Mutating a nanobody against a RidA family protein

The target is a RidA family protein from an unclassified Epibacterium: MKIVRHPKGSEFEKEIGYARLVTADRWIFVSGTTGYNYATMEIEPEVEKQAGQCLENIGSALASVGASLQDVVRINYYLKHAEDFPACWPILSKTFGAHPPAATMIEASLAVPDMLIEIEVTALQPDS

The starting nanobody, numbered sequentially along its chain, is: EVQLVESGGGLVQAGGSLRLSCVASGIKGFLFFLAWYRQPPGNERDWVATIFPDETNYADSVKGRFTVSRDNAKNTLYLQMNSLEPEDTATYYCWDFVRKIWGQGTLVTVSS

A model of the two together, with the target as the first chain:
């Protein structure tokens, strides 16, 4: 089994033993992802828009190793407020409805006060 | 008590370089979720660069010229500014997203 860790230009990852993304053969493990737009450093106040941005950021990370959101088989949703989860259902259904992953949702305090949702995924690349 | 103190500002000629420091006191062991902003004279604060666990990113106007780094032993965030232009003239602030606090700022003036 070949394991590759993808640190991308951040000293932060080396300081705490953190990788943005890890591949193990076909398995792809993506670290928890925020709803910030990293081109502008803005975050939407609406949880469903933050969820959309999380998925866009995850999609970019998966694309860097040749995968996409359709390859996601496991997903964890971390909500600041559990009652916000239904507002996210339309974007989640649009994104995953054809290839639904195994999922967990929990309520948790998030590291940055403006974050309403953080998303963590595991993907499995198709056989090559 | 968490405090952010910027230093390293000054007068520099266009094309020159400067390194800013942001010393964070009262943060235990990790400099998470931090950013540099700047406020040009008579203008609003603009985002410059961010360090998050999942991404380090830069405003388009500074990409390739500015670099963030940190020294955990000194609780210090750095902004290395190269190839400075008169448009980079501003007061530079560090920002803690977790605690929602600003530093007091350090002035950078780039002469043409």
């Amino acid at each position: 089994m070949k394991i590759v860790r993808h640190p991308k230009g951040s000293e932060f990852e080396k300081e705490i033993g953190y990788a943005r993304l890890v591949t193990a053969d076909r398995w792809i493990f993506v670290s928890g992802t925020t709803g910030y737009n990293y081109a502008t450093m803005e975050i939407e106040p609406e949880v469903e828009k933050q969820a959309g941005q999380c998925l866009e950021n995850i999609g970019s990370a998966l694309a860097s190793v040749g995968a996409s959101l359709q390859d996601v088989v496991r997903i964890n949703y971390y909500l600041k407020h559990a009652e916000d989860f239904p507002a996210c259902w339309p974007i989640l259904s649009k994104t995953f409805g054809a290839h639904p992953p195994a999922a967990t949702m929990i309520e948790a305090s998030l590291a940055v006060p403006d974050m309403l949702i953080e998303i963590e995924v595991t993907a499995l690349q198709p056989d090559s | 008590e968490v405090q952010l103190v910027e230093s390293g500002g000054g007068l520099v000629q266009a094309g020159g370089s400067l390194r800013l420091s942001c010393v964070a006191s009262g943060i235990k062991g990790f400099l998470f979720f931090l950013a540099w902003y700047r406020q040009p004279p008579g203008n609003e604060r603009d985002w410059v660069a961010t360090i998050f666990p999942d991404e380090t990113n830069y405003a388009d106007s500074v990409k390739g010229r500015f670099t963030v780094s940190r020294d955990n032993a000194k609780n210090t965030l750095y902004l290395q500014m190269n190839s400075l232009e008169p448009e980079d003239t501003a007061t530079y602030y560090c920002w803690d997203f977790v605690r929602k606090i600003w530093g007091q700022g350090t002035l950078v003036t780039v002469s043409s």

Every structure and outcome here is a computed prediction, with no experiment behind it.

The first mutant changes the binder's phenylalanine 52 to methionine and lysine 100 to arginine, and the result is a loss in predicted binding relative to the starting baseline. Phe52, in CDR2, lies against the target's Tyr36, Tyr38 and Met41, while Lys100, in CDR3, meets target Pro113 and forms a salt bridge with Asp114. The mutant cannot be placed reliably, so its contacts offer no explanation.

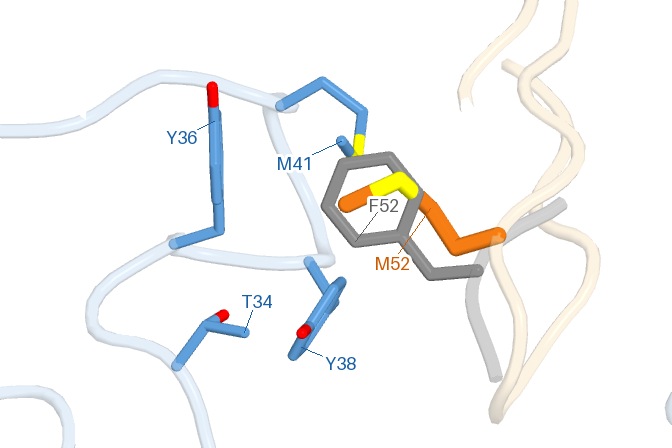
Phenylalanine 52 to methionine, with the old side chain gray, the new one orange, and target Thr34, Tyr36, Tyr38 and Met41 blue. The close-ups each come from a single predicted structure, whose polar contacts are dashed; only those that persist from model to model count as bonds in the text.

With proline 53 to phenylalanine and aspartate 54 to glutamate, predicted binding moves upward. Phe53 keeps proline's contact with target Phe12 and exchanges Tyr18 for Thr34 and Ala111. Glu54 gives up aspartate's hydrogen bond to target Tyr38, but hydrogen-bonds to Tyr18 and forms a salt bridge with Arg20. More nonpolar surface and a longer acidic reach could both help, and the two mutations enter the baseline together.

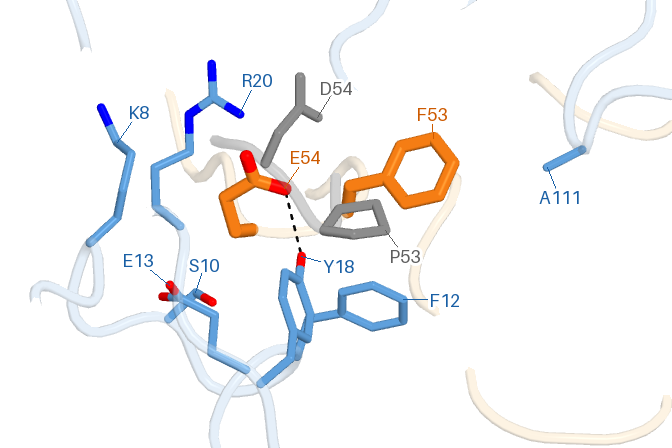
Proline 53 to phenylalanine and aspartate 54 to glutamate, near target Phe12, Tyr18, Arg20 and Ala111.

Changing phenylalanine 30 to leucine and glutamate 55 to tyrosine gives a modelled affinity that seems lower than the baseline's. Phe30, in CDR1, only grazes target Glu15, and leucine finds no lasting partner. Tyr55 stays against target Lys8 and Tyr38 but cannot keep glutamate's salt bridge to Lys8, a loss that may go uncompensated in this combination.

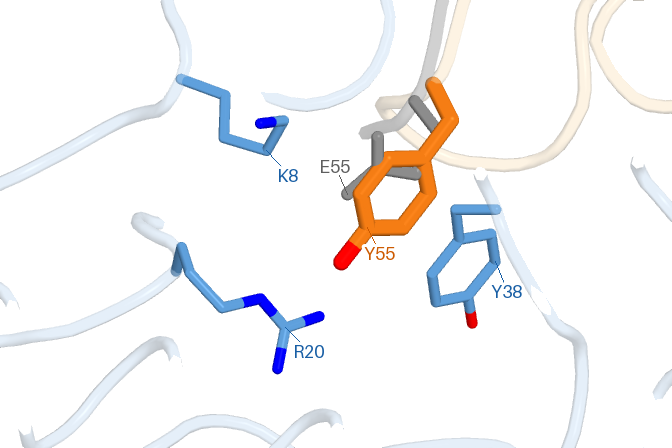
Glutamate 55 to tyrosine, beside target Lys8, Arg20 and Tyr38.

The computed outcome for glutamate 54 to tyrosine with asparagine 57 to aspartate is a loss against the baseline. Asp57 keeps asparagine's contact with target Tyr38 and gains a salt bridge to Lys8. Tyr54, however, moves to target Ser10 and Ile16, and abandoning the bonds to Tyr18 and Arg20 plausibly costs more than the new bridge returns.

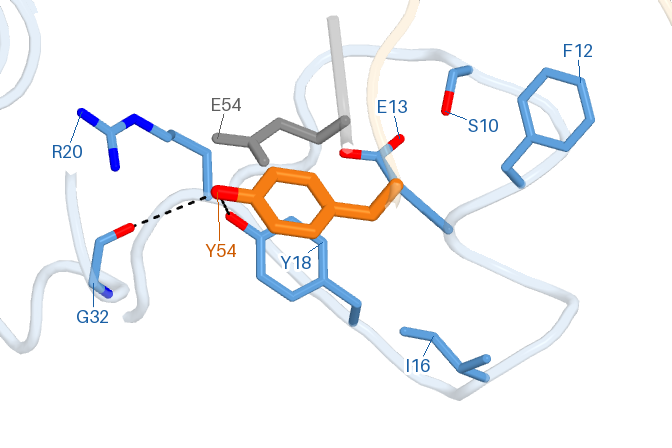
Glutamate 54 to tyrosine, with target Ser10, Ile16, Tyr18 and Arg20.

Per the model, glutamate 54 to tryptophan with lysine 100 to serine probably impairs recognition of the target. Trp54 rests against target Tyr18 and Arg20 without glutamate's hydrogen bonds or charge pairing. The short Ser100 just brushes target Pro113 and loses the bridge to Asp114. Each mutation removes a salt bridge, so either could be responsible.

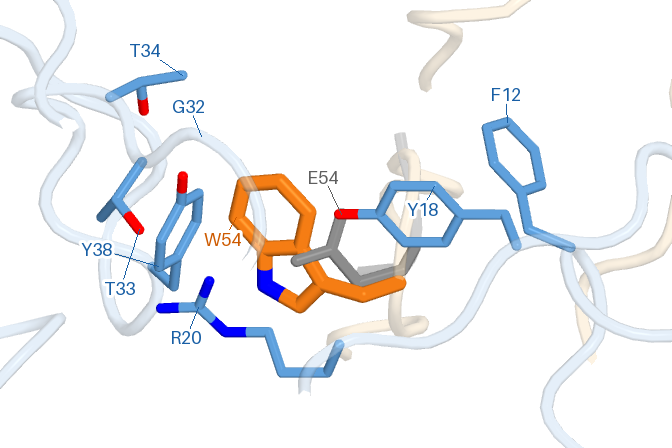
Glutamate 54 to tryptophan, among target Phe12, Tyr18, Arg20 and Tyr38.

When phenylalanine 52 to tyrosine is examined with phenylalanine 97 to tryptophan, the result is a large loss in predicted binding. Both original rings contact target Tyr36 and Met41, and Phe52 also reaches Tyr38 and Val112. Added bulk and polarity may not suit this shared patch, though there is no dependable structure to confirm it.

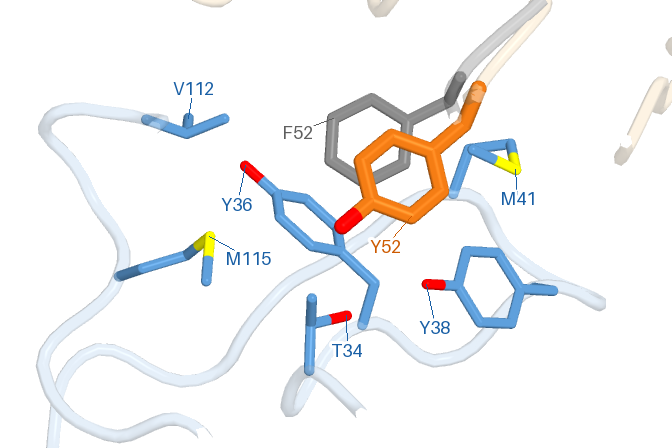
Phenylalanine 52 to tyrosine, facing target Tyr36, Tyr38, Met41 and Val112.

For glutamate 54 to aspartate with phenylalanine 97 to glycine, the direction of predicted binding is downward. The shorter Asp54 still hydrogen-bonds to target Tyr18, but loses Arg20 and sits near the like charge of Glu13. Gly97 gives up the ring's contacts with target Tyr36 and Met41, while the binder's Phe32 shifts from target Phe12 and Glu15 to Ala111 and Val112.

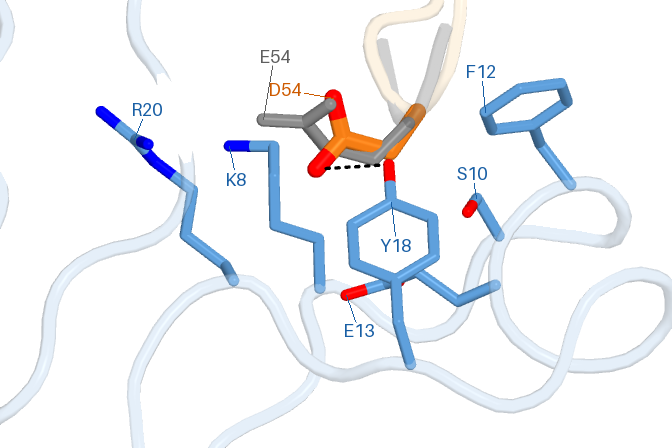
Glutamate 54 to aspartate, near target Lys8, Glu13, Tyr18 and Arg20.

With threonine 50 to glycine and phenylalanine 97 to valine, modelled affinity appears far lower than the baseline's. Thr50 and Phe97 both touch target Met41, so trimming them together may leave that methionine poorly covered. This remains an inference, since the mutant's placement is uncertain.

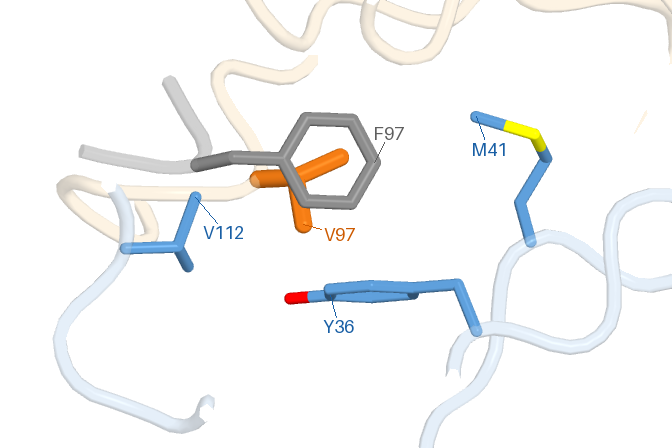
Phenylalanine 97 to valine, beside target Tyr36, Met41 and Val112.

Against the baseline, the predicted outcome for phenylalanine 53 to histidine with asparagine 57 to lysine is a large loss. No trustworthy arrangement emerges. Histidine brings polarity where Phe53 meets target Phe12, Thr34 and Ala111, a largely nonpolar spot, and lysine puts a long, charged chain where Asn57 touches target Tyr38. Either might be disruptive.

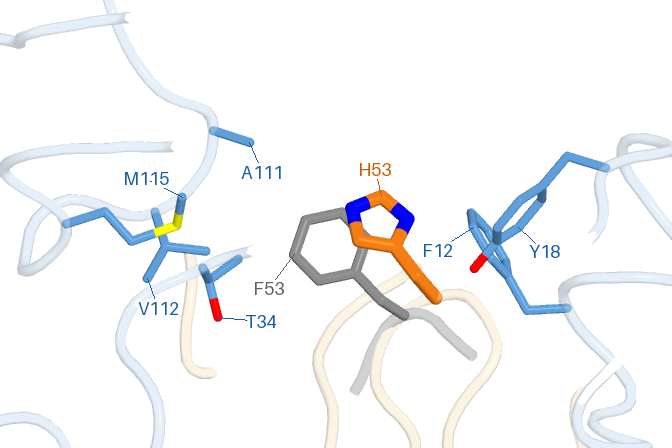
Phenylalanine 53 to histidine, with target Phe12, Tyr18, Thr34 and Ala111.

According to the model, phenylalanine 53 to isoleucine with lysine 100 to tyrosine probably impairs recognition severely. The complex is too uncertain to read. Isoleucine is still hydrophobic, but its branched shape may be a poor substitute for a flat ring against target Phe12, and tyrosine has no positive charge to offer target Asp114.

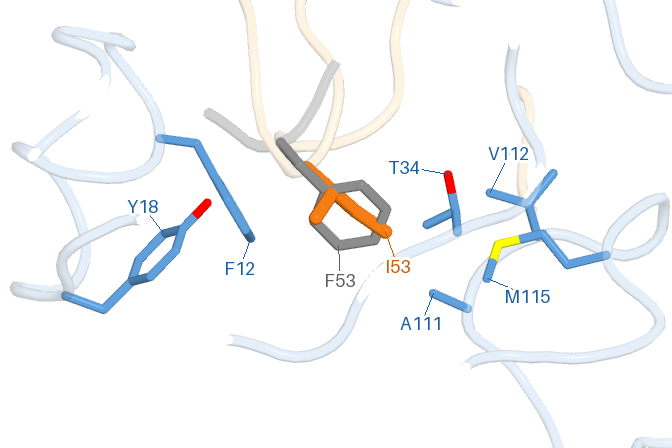
Phenylalanine 53 to isoleucine, near target Phe12, Thr34, Ala111 and Val112.

The next mutant combines threonine 50 to phenylalanine with valine 98 to phenylalanine, and the result is a predicted loss of binding. Phe50 keeps target Met41 and adds Tyr38, while Phe98 settles against target Ala111, which valine only skims. Elsewhere, the binder's Arg70 loses a salt bridge to target Glu11 and its Trp47 leaves target Ala39, suggesting that the larger rings gain contact at the expense of the overall fit.

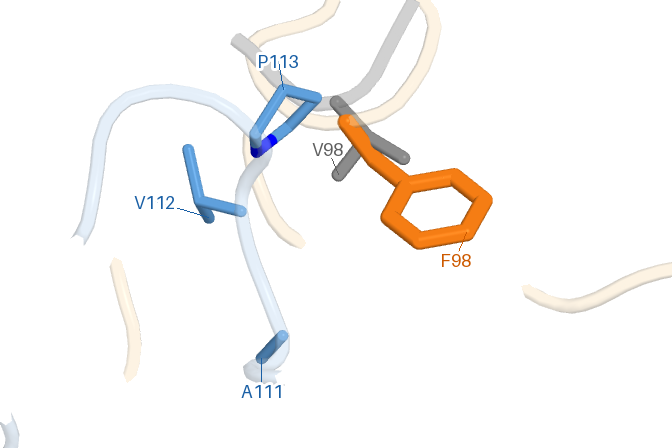
Valine 98 to phenylalanine, facing target Ala111, Val112 and Pro113.

For phenylalanine 30 to aspartate with phenylalanine 53 to tyrosine, predicted binding heads sharply downward. Asp30 would put an acid near target Glu15, and Tyr53 would bring a hydroxyl toward target Phe12 and Ala111. Charge repulsion and a buried polar group are both plausible costs, but the model gives no reliable geometry for checking them.

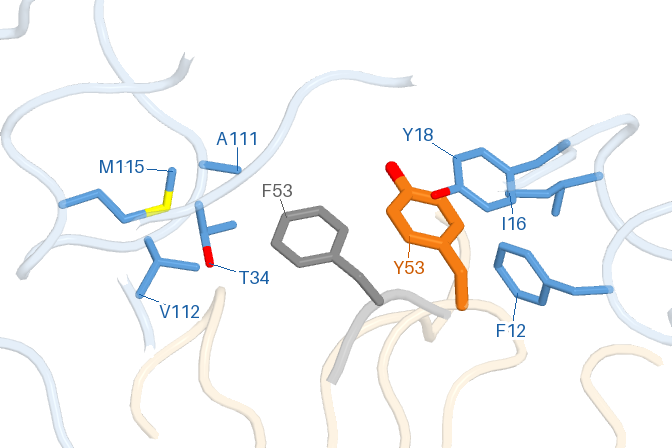
Phenylalanine 53 to tyrosine, among target Phe12, Ile16, Thr34 and Ala111.

The mutant with glutamate 54 to aspartate and asparagine 57 to lysine seems to have far lower predicted affinity than the baseline. Its binding mode is unresolved. Shortening the acid may again cost the bridge to target Arg20, while a lysine beside target Tyr38 could be repelled by the target's nearby Lys8.

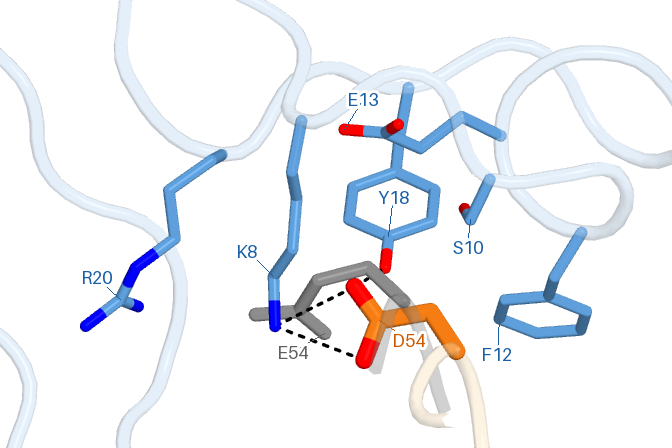
Glutamate 54 to aspartate, with target Lys8, Glu13, Tyr18 and Arg20.

Phenylalanine 52 to leucine with glutamate 54 to aspartate comes out as a loss in computed binding compared with the baseline. Leu52 holds target Tyr36, Tyr38 and Met41 but no longer reaches Val112. Asp54 pairs with target Lys8 in place of Arg20 and again lies close to Glu13. Apparently, keeping the chemical class is not enough when both side chains lose reach.

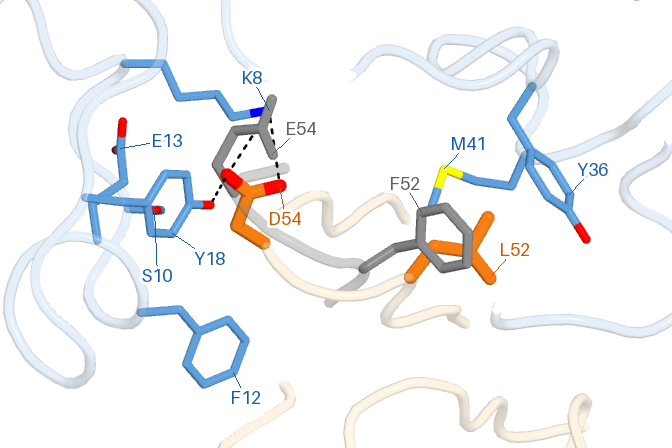
Phenylalanine 52 to leucine and glutamate 54 to aspartate, near target Lys8, Glu13, Tyr36 and Met41.

By the model's account, asparagine 57 to phenylalanine with valine 98 to isoleucine probably weakens recognition greatly. Asn57 lies against target Tyr38, and Val98 is at the fringe of target Ala111, Val112 and Pro113. Both mutations add hydrophobic bulk, but with no credible complex the cause stays open.

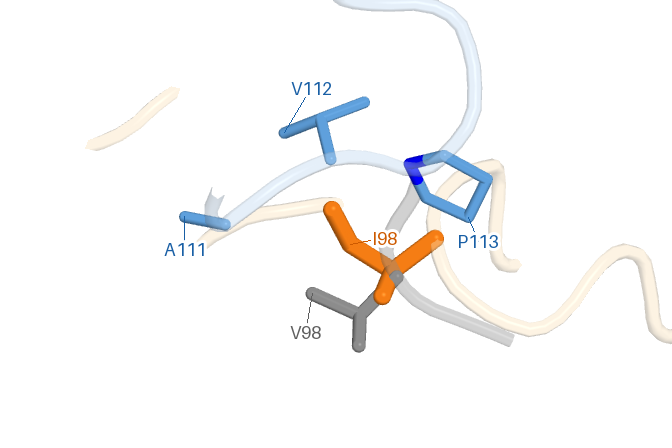
Valine 98 to isoleucine, beside target Ala111, Val112 and Pro113.

Examining glutamate 55 to tyrosine with phenylalanine 97 to glycine gives a gain in predicted binding over the baseline. Tyr55 keeps target Lys8 and Tyr38 and, though the salt bridge goes, now hydrogen-bonds to Arg20. Gly97 leaves target Tyr36 and Met41, while the binder's Phe30 gains target Phe12 and its Phe32 gains target Ala111 and Val112. Each mutation appears earlier in a losing pair, so context matters: removing the ring may let the nanobody settle in a way that suits Tyr55. Both are carried forward.

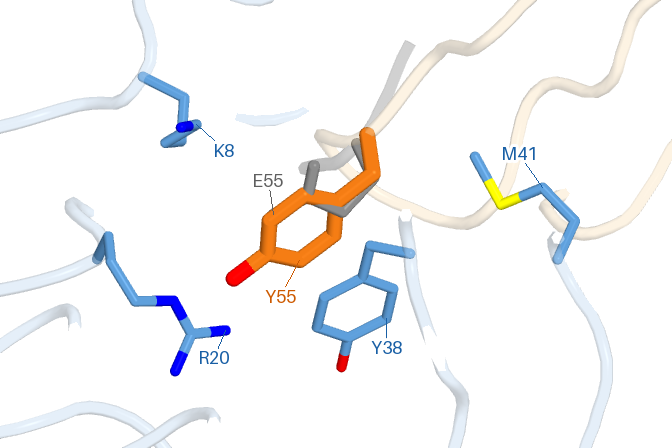
Glutamate 55 to tyrosine, with target Lys8, Arg20, Tyr38 and Met41.

With leucine 31 to phenylalanine and threonine 56 to leucine, expected binding moves downward from this new baseline. Before and after, position 31 makes only glancing contact with target Phe12, as does position 56 with target Met41. The binder's Phe52 even gains contact with that methionine, so the contacts do not explain the loss.

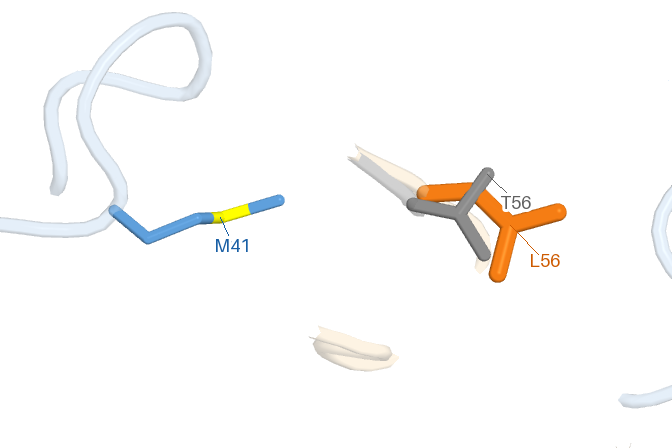
Threonine 56 to leucine, next to target Met41.

For phenylalanine 30 to leucine with asparagine 57 to alanine, modelled affinity appears higher than the baseline's. Leu30, which lacks a partner in the earlier setting, here keeps target Phe12 and adds Ile16. Ala57 sheds hydrogen bonds to the backbone of target Tyr38 and Ala39 but stays against Met41, which the binder's Phe52 now also contacts. A better nonpolar fit may outweigh the lost bonds, and both mutations join the baseline.

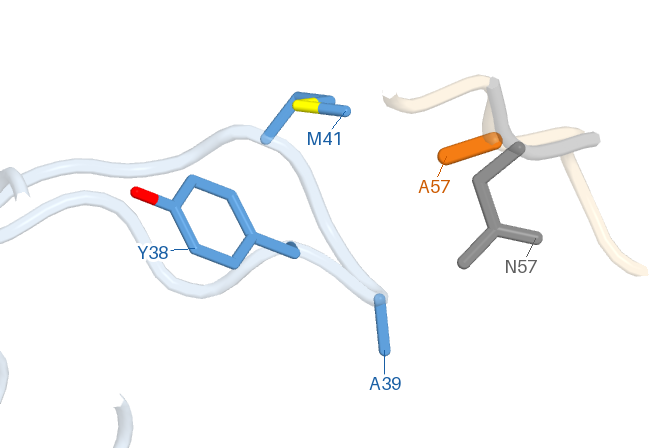
Asparagine 57 to alanine, near target Tyr38, Ala39 and Met41.

The predicted outcome for threonine 50 to proline with valine 98 to proline is a loss against that baseline. Pro50 still meets target Met41, and Pro98 remains marginal beside target Ala111 and Pro113. However, the binder's Phe52 loses target Val112 and its Ala57 loses target Met41, perhaps because proline constrains the backbone supporting the loops.

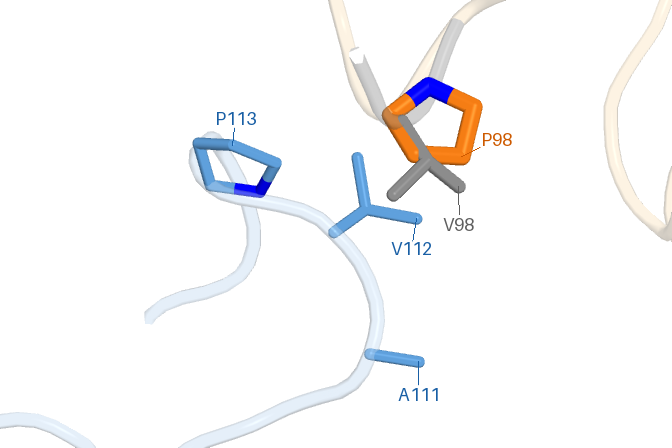
Valine 98 to proline, with target Ala111, Val112 and Pro113.

The best design carries Leu30, Phe53, Glu54, Tyr55, Ala57 and Gly97. It has a confidently modelled interface and is predicted to bind far better than the starting nanobody.

Its sequence is: EVQLVESGGGLVQAGGSLRLSCVASGIKGLLFFLAWYRQPPGNERDWVATIFFEYTAYADSVKGRFTVSRDNAKNTLYLQMNSLEPEDTATYYCWDGVRKIWGQGTLVTVSS

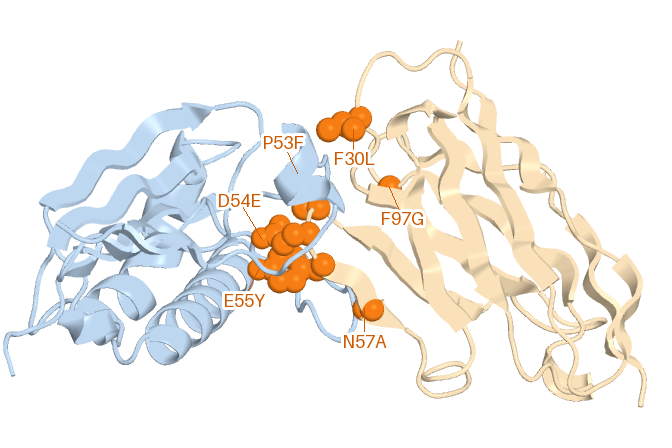
The final complex, with the target pale blue, the binder pale orange, and side chains that differ from the start as orange spheres.

The predictions favor a binder whose CDR2 combines aromatic packing with well-placed polar groups. Phe52 covers the target's Tyr36, Tyr38, Met41 and Val112, with the binder's small Thr50 and Ala57 also meeting that methionine, and Phe53 supplies a nonpolar ring against target Phe12. Position 54 is best served by glutamate, long enough to engage both target Tyr18 and Arg20. Tyr55 adds a hydrogen bond to that arginine and is favored in company with glycine at 97. Around this core, the hydrophobic Leu30, Phe32 and Phe33 of CDR1 cover target Phe12, Ile16, Ala111 and Val112, framework Arg70 and Asn72 hold target Glu15, and Lys100 pairs with target Asp114.

The predictions disfavor replacing the phenylalanines at binder positions 52 and 53, shortening or removing the acid at 54, putting large residues at 57, replacing Lys100, and adding rings or prolines at 50 and 98. Because the mutations all come in pairs, these preferences describe combinations, and a side chain disfavored in one setting can be favored in another.